The surface this binder covers is largely helical: a stretch near the target's N-terminus, where hydrophobic side chains sit among charged ones, and a helix near the C-terminus with the tail that follows it. The target is a peptidoglycan binding-like domain-containing protein from unclassified Candidatus Omnitrophota, and the binder is an 86-residue helical minibinder.

The target sequence, possibly one domain of the protein: MSRIGQEASLDSQIGEVKQRLSVKQIQTALKNAGYFQGEVDGKMGKQTRQAIRDFQKANNLQVDGRVGKNTSKALLAYLENKVK

The starting binder: SLDDIDDDKITVNELNELYKDMPKKYRMPIITAFTLRRLIKREYKKELKGLSAKEIKKIIERLPEYKDVKADQEKQYKEYLKKKNQ

Predicted complex (target, then binder):
Amino acid sequence: MSRIGQEASLDSQIGEVKQRLSVKQIQTALKNAGYFQGEVDGKMGKQTRQAIRDFQKANNLQVDGRVGKNTSKALLAYLENKVK
Amino acid sequence: SLDDIDDDKITVNELNELYKDMPKKYRMPIITAFTLRRLIKREYKKELKGLSAKEIKKIIERLPEYKDVKADQEKQYKEYLKKKNQ
């Protein structure tokens, strides 16, 4: 009973919260993909925004410098996966 | 298949090696789904504490964000199998 109730409650909570990459995760993925050479400092600065645009262009995404749903999905593949 | 892979026991490097003969187009969605599953487990570790691996799998499989990524991965994998068998 309680574990089933816990499972149902978590399902509702997790399903309502949009998964977002942190700025550090975005920078890490961009670095691994070869588009960001700066420090992974968690700050959405000029170098990071330019790297986002370069990544979006290379991946045929809307080039707006913003990490929305589609850009986030593309970046996920690079969080732990370095480009050779 | 990705459903048979224990993400506590395989790294992304090992996953890349497992699928090294698969073209990048079809391999990358697998890596994406794997990585998202690991990220969700990490993000909600406290909320998932005490649940079995089977219970956690069922919760993740119902999440809209994961379902979208998994559906794309499955579509690409089916396409890969069709082209490989031609």

All structures and outcomes here are a model's predictions, plausible but untested by experiment. Each step mutates the running best, which at first is the starting binder.

What does E65→H do in the binder's fourth helix? It is predicted to be tolerated, with no real change, so the running best stays. Histidine still lies against target Q19 but loses glutamate's hydrogen bond to that residue's backbone. Backbone hydrogen bonds from binder E47 and G50 to target Q6 and R3 also disappear, apparently at little cost.

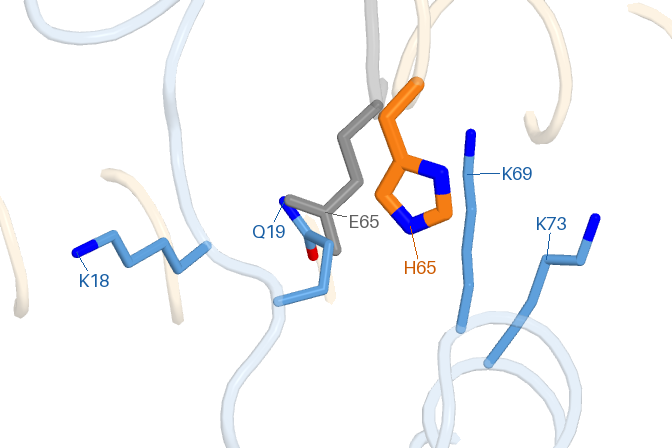
E65→H near target K18, Q19, K69 and K73, with the old side chain in gray, the new one in orange and target residues in blue. Each close-up shows one of several predicted models, with close polar atoms joined by dashes; the text goes by what most predictions agree on, which may be fewer bonds.

How does L39→E fare in the second helix? It is a predicted loss and is dropped. Leucine rested against target Q19, while the variant has no reliable placement on the target. A likely reason is the cost of putting a charge where a hydrophobic side chain was partly shielded from water.

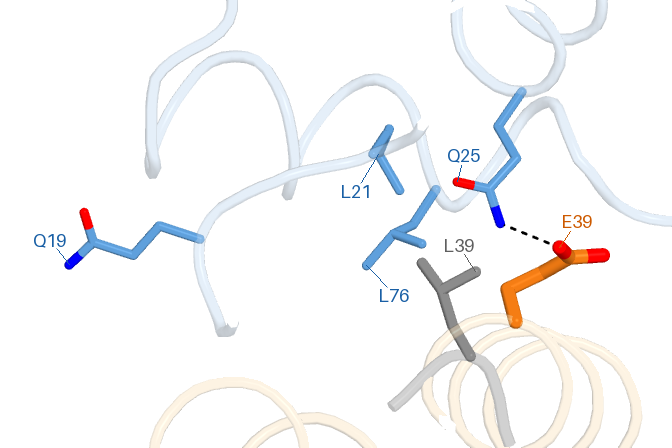
L39→E with target Q19, L21, Q25 and L76.

What about E47→Q, farther along that helix? The variant is superior by the score and becomes the running best. Glutamine keeps the contact with target L10, the backbone hydrogen bond to target Q6 goes, and binder I59 now reaches L10 too. A neutral amide may suit this hydrophobic neighbor better than a carboxylate does.

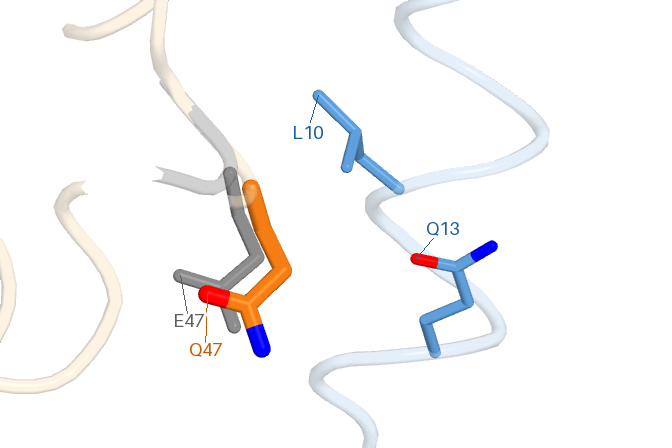
E47→Q beside target L10 and Q13.

What happens with M28→L/L36→F/E65→A, spanning the second and fourth helices? This step is a predicted gain, and all three mutations are carried forward. Binder position 28 shifts from target A77 to V83 in the tail. F36 keeps leucine's contact with target L76 but not with Q19, and A65 touches target Q19 in place of glutamate's hydrogen bond there and its contact with target K18.

Elsewhere, binder I31 meets target V83, binder I40 meets target I14, and binder E43 hydrogen-bonds to target Q25. A better hydrophobic fit is plausible, though no single mutation can take the credit.

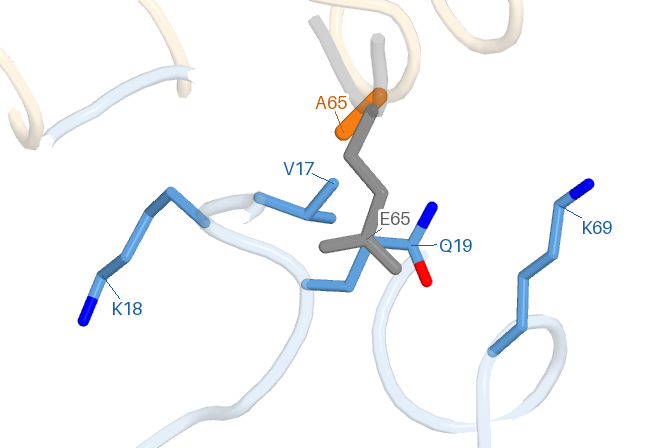
E65→A among target V17, K18, Q19 and K69.

And if the new alanine changes again, as A65→K? The design is far less likely to bind, by the model, so alanine stays. Its contact with target Q19 gives way to an uncertain complex. Glutamate, mostly neutral histidine and alanine have all been accommodated here, which suggests that lysine's positive charge sits badly near target K18.

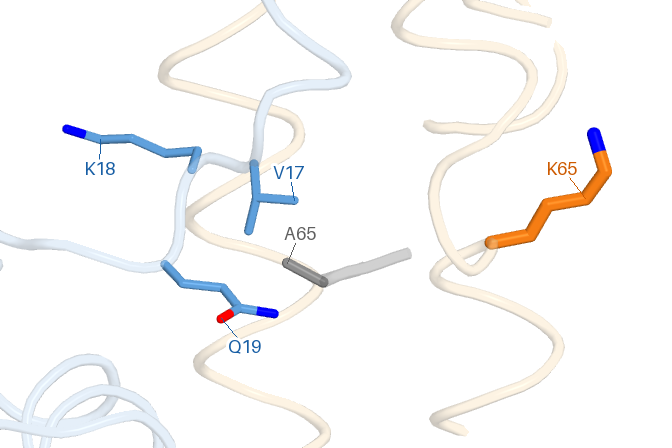
A65→K laid onto the earlier design's pose, with target V17, K18 and Q19.

Where does N13→Q/R38→Y/R62→E, one mutation in each of the first three helices, lead? To a large predicted loss, and it is discarded. Binder N13 hydrogen-bonded to target N81, while R38 and R62 formed salt bridges with target E80 and D11. The model cannot place the variant confidently, perhaps because both bridges lose their positive partner and D11 would face another acid.

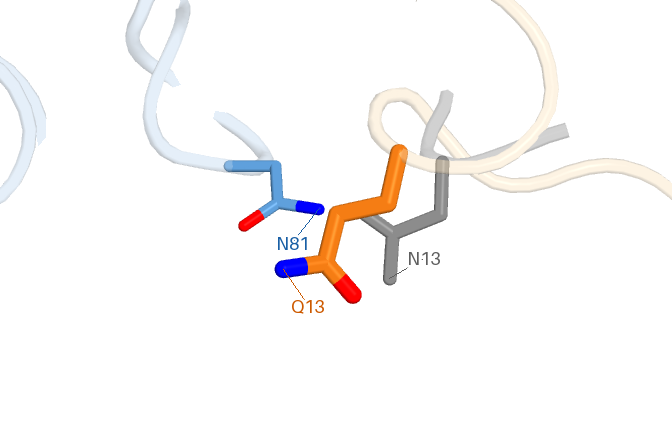
N13→Q overlaid on the earlier pose, next to target N81.

How does N16→D/G50→E/L51→H compare? It is far inferior by the score and is not kept. Binder N16, in the first helix, only grazed target K82 and V83. In a binder loop, G50 made a backbone hydrogen bond to target R3, and L51 leaned on the same arginine. Replacing a flexible glycine could distort that loop, but without a dependable structure the cause stays open.

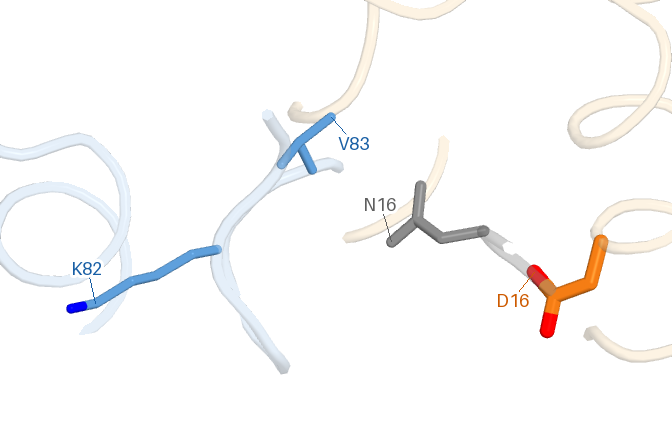
N16→D on the earlier pose, with target K82 and V83.

What comes of R38→K/Q47→L/L51→I, in the second helix and the loop after it? The trio is predicted to be severely damaging and is set aside. In the running best, R38 pairs with target E80, Q47 touches target L10 and has regained the backbone bond to target Q6, and L51 meets target R3. The variant has no clear binding position. Two of these swaps preserve charge or hydrophobicity, so shape may matter, though their effects cannot be separated.

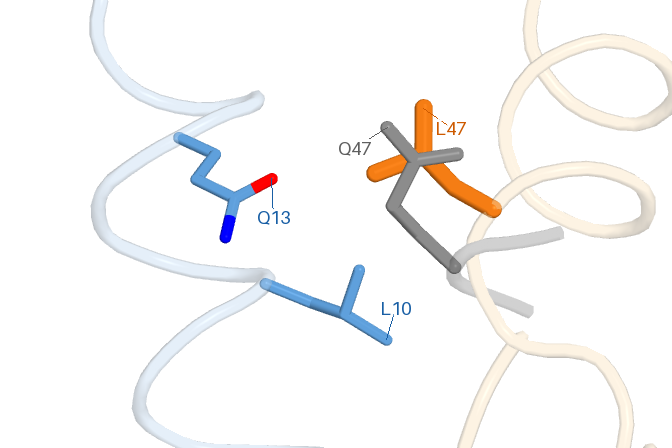
Q47→L superimposed on the earlier pose, beside target L10 and Q13.

What does L28→N do on its own? It makes binding much less likely, by the model, and leucine is retained. Leucine lay against target V83, whereas the asparagine variant cannot be docked with confidence. Methionine and leucine both found hydrophobic partners from this position, and a short polar amide is probably a poor substitute.

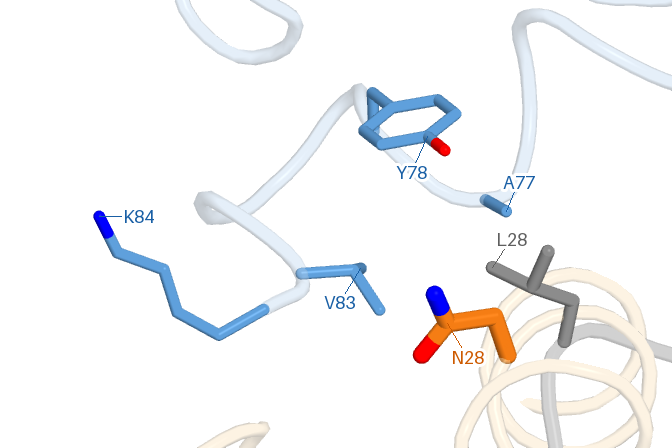
L28→N on the earlier pose, among target A77, Y78, V83 and K84.

How about T35→Q/E43→A/V69→Y, in the second and fourth helices? The predicted loss is large, leaving the running best unchanged. Binder T35 nestled among target L76, L79 and E80, E43 hydrogen-bonded to target Q25, and V69 touched target K73. No trustworthy complex emerges. Two larger side chains may crowd the interface, and alanine cannot supply the hydrogen bond.

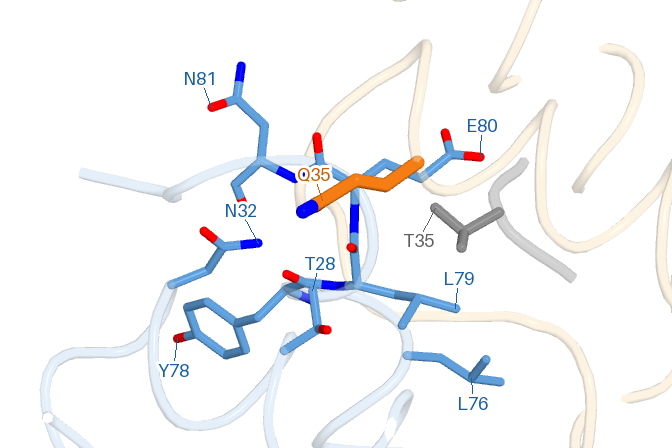
T35→Q laid over the earlier pose, with target residues including L76, L79 and E80.

What is the effect of V12→H/L63→F/V69→W? The variant is much inferior by the score and is dropped. Binder V12, in the first helix, met target E80 and N81, loop residue L63 met target I14, and V69 met target K73. All three become aromatic rings, so excess bulk is a reasonable guess, but the new arrangement is too uncertain to tell.

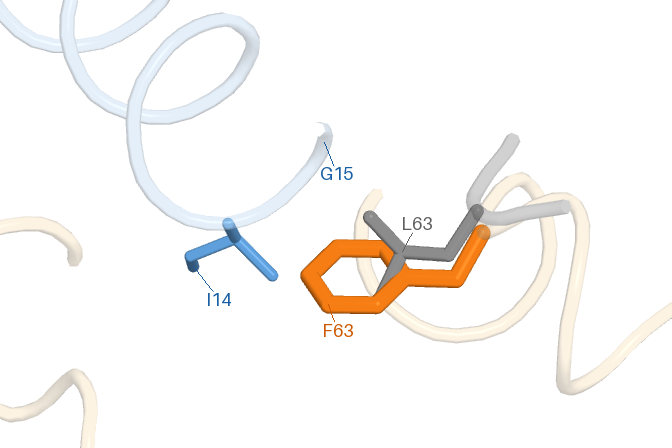
L63→F on the earlier pose, near target I14 and G15.

How does the third helix respond to E55→W? With a large predicted loss, so glutamate stays. Binder E55 sits close to the like charge of target E7, but it also forms a salt bridge with target R3. Tryptophan would remove both interactions while adding bulk, and the model finds no convincing placement. The bridge may be worth more than the repulsion costs.

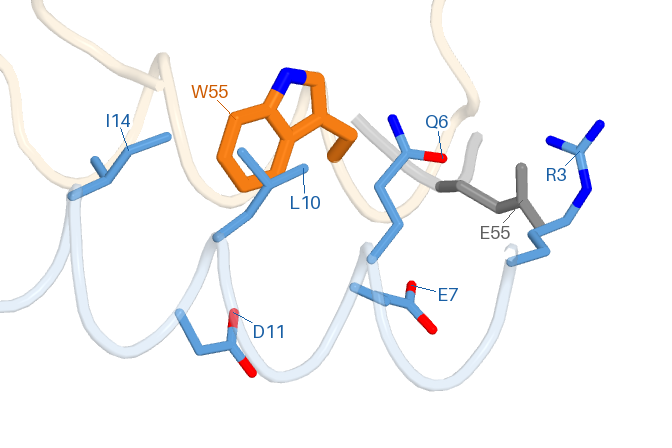
E55→W overlaid on the earlier pose, with target residues including R3, E7 and L10.

What follows from R27→E/R62→E/A65→I, across the last three helices? This design is far less likely to bind, by the model, and is not adopted. Binder R27 only brushed target V83 and K84, R62 paired with target D11, and A65 touched target Q19. The new contacts are unresolved. R62→E has now appeared in two heavy losses, which casts suspicion on the charge reversal without isolating it.

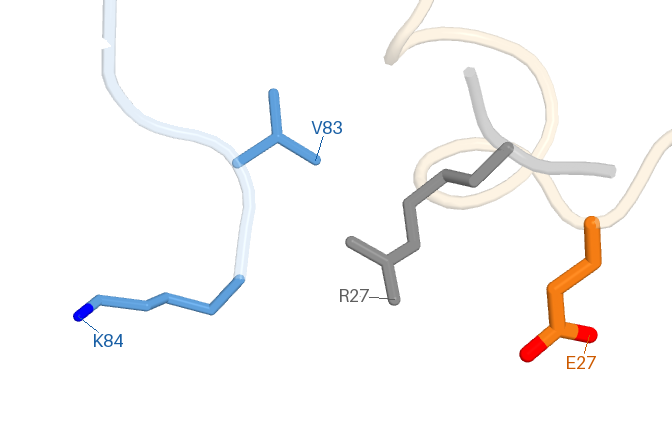
R27→E on the earlier pose, beside target V83 and K84.

And E55→P, back in the third helix? It is predicted to be strongly damaging and is rejected. Like tryptophan, proline cannot pair with target R3 and leaves the complex ill defined. Two very different replacements point toward the lost salt bridge, although proline may also disturb the helix.

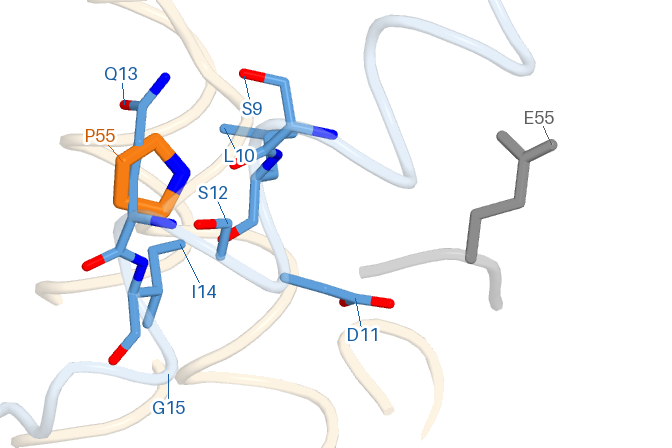
E55→P superimposed on the earlier pose, with target residues including L10, D11 and I14.

What does I40→F/R42→K/D72→L bring to the second and fourth helices? A large predicted loss, and none of it is kept. Phenylalanine preserves isoleucine's contact with target I14. However, R42 and D72 formed salt bridges with target E80 and K73, and neither replacement holds a stable contact. Binder T35, E43 and A65 also let go of target E80, Q25 and Q19, respectively. The missing charge pairs seem the likeliest explanation.

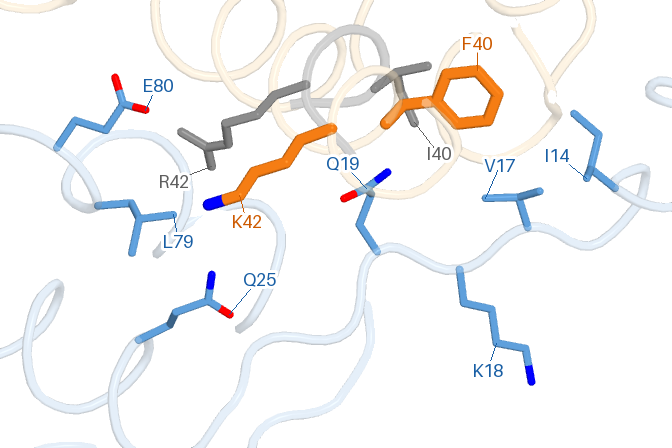
I40→F/R42→K with target residues including I14, K18, Q25 and E80.

How does T35→H fare alone? It is far inferior by the score, so threonine remains. Threonine fitted against target L76, L79 and E80, while the histidine variant has no reliable fit. Together with the step that included glutamine here, this suggests limited room.

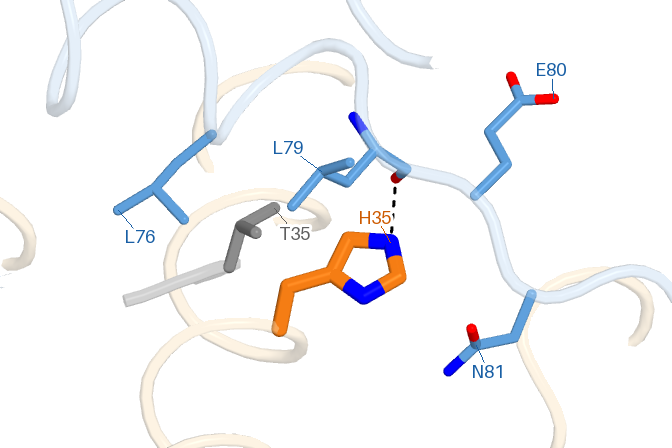
T35→H among target L76, L79, E80 and N81.

What about T32→A, one helical turn away? It is predicted to be advantageous and joins the running best. Threonine touched target L76, whereas alanine touches both L76 and A77, and binder L28 gains a contact with target A77 too. Trimming the side chain and removing its hydroxyl probably lets the helix settle against this hydrophobic patch.

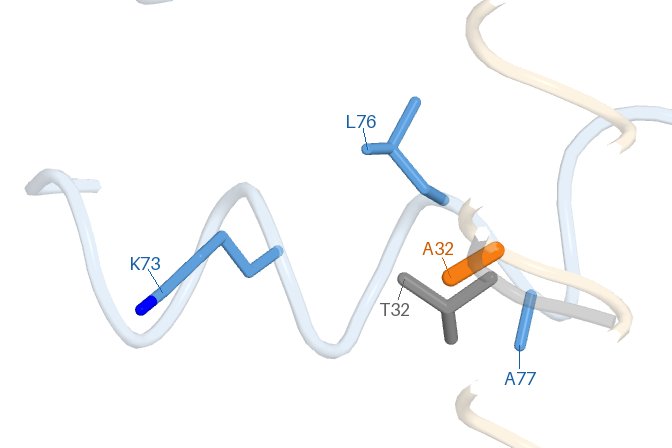
T32→A with target K73, L76 and A77.

The overall best design carries M28→L/T32→A/L36→F/E47→Q/E65→A. It is far more likely to bind than the start, by the model, although its predicted interface is only moderately confident.

Its sequence: SLDDIDDDKITVNELNELYKDMPKKYRLPIIAAFTFRRLIKREYKKQLKGLSAKEIKKIIERLPAYKDVKADQEKQYKEYLKKKNQ

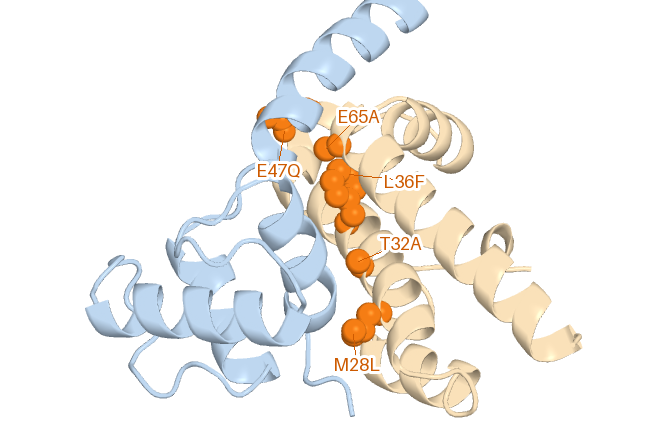
The whole final complex, with the target in pale blue, the binder in pale orange and side chains that differ from the start as orange spheres.

The predictions favor a binder whose second helix carries most of the interface. Against target L76 to V83, that means hydrophobic side chains at binder positions 28, 31 and 39 and small ones at 32 and 35. Farther along, binder F36, I40 and Y44, helped by loop residue L63, cover the patch formed by target I14, V17 and K18. Neutral glutamine is preferred to glutamate at binder position 47, and alanine is accommodated at 65.

Around this core, the model favors keeping complementary charges: binder R38 and R42 with target E80, R62 with target D11, E55 with target R3, and D72 with target K73. Of these, only E55 was changed alone. Single mutations argue against an acid at binder position 39, lysine at 65, a polar amide at 28, a bulky ring at 35, and tryptophan or proline at 55. Combined mutations add a more tentative warning against shortening the bridging arginines to lysine or placing large aromatics at 69.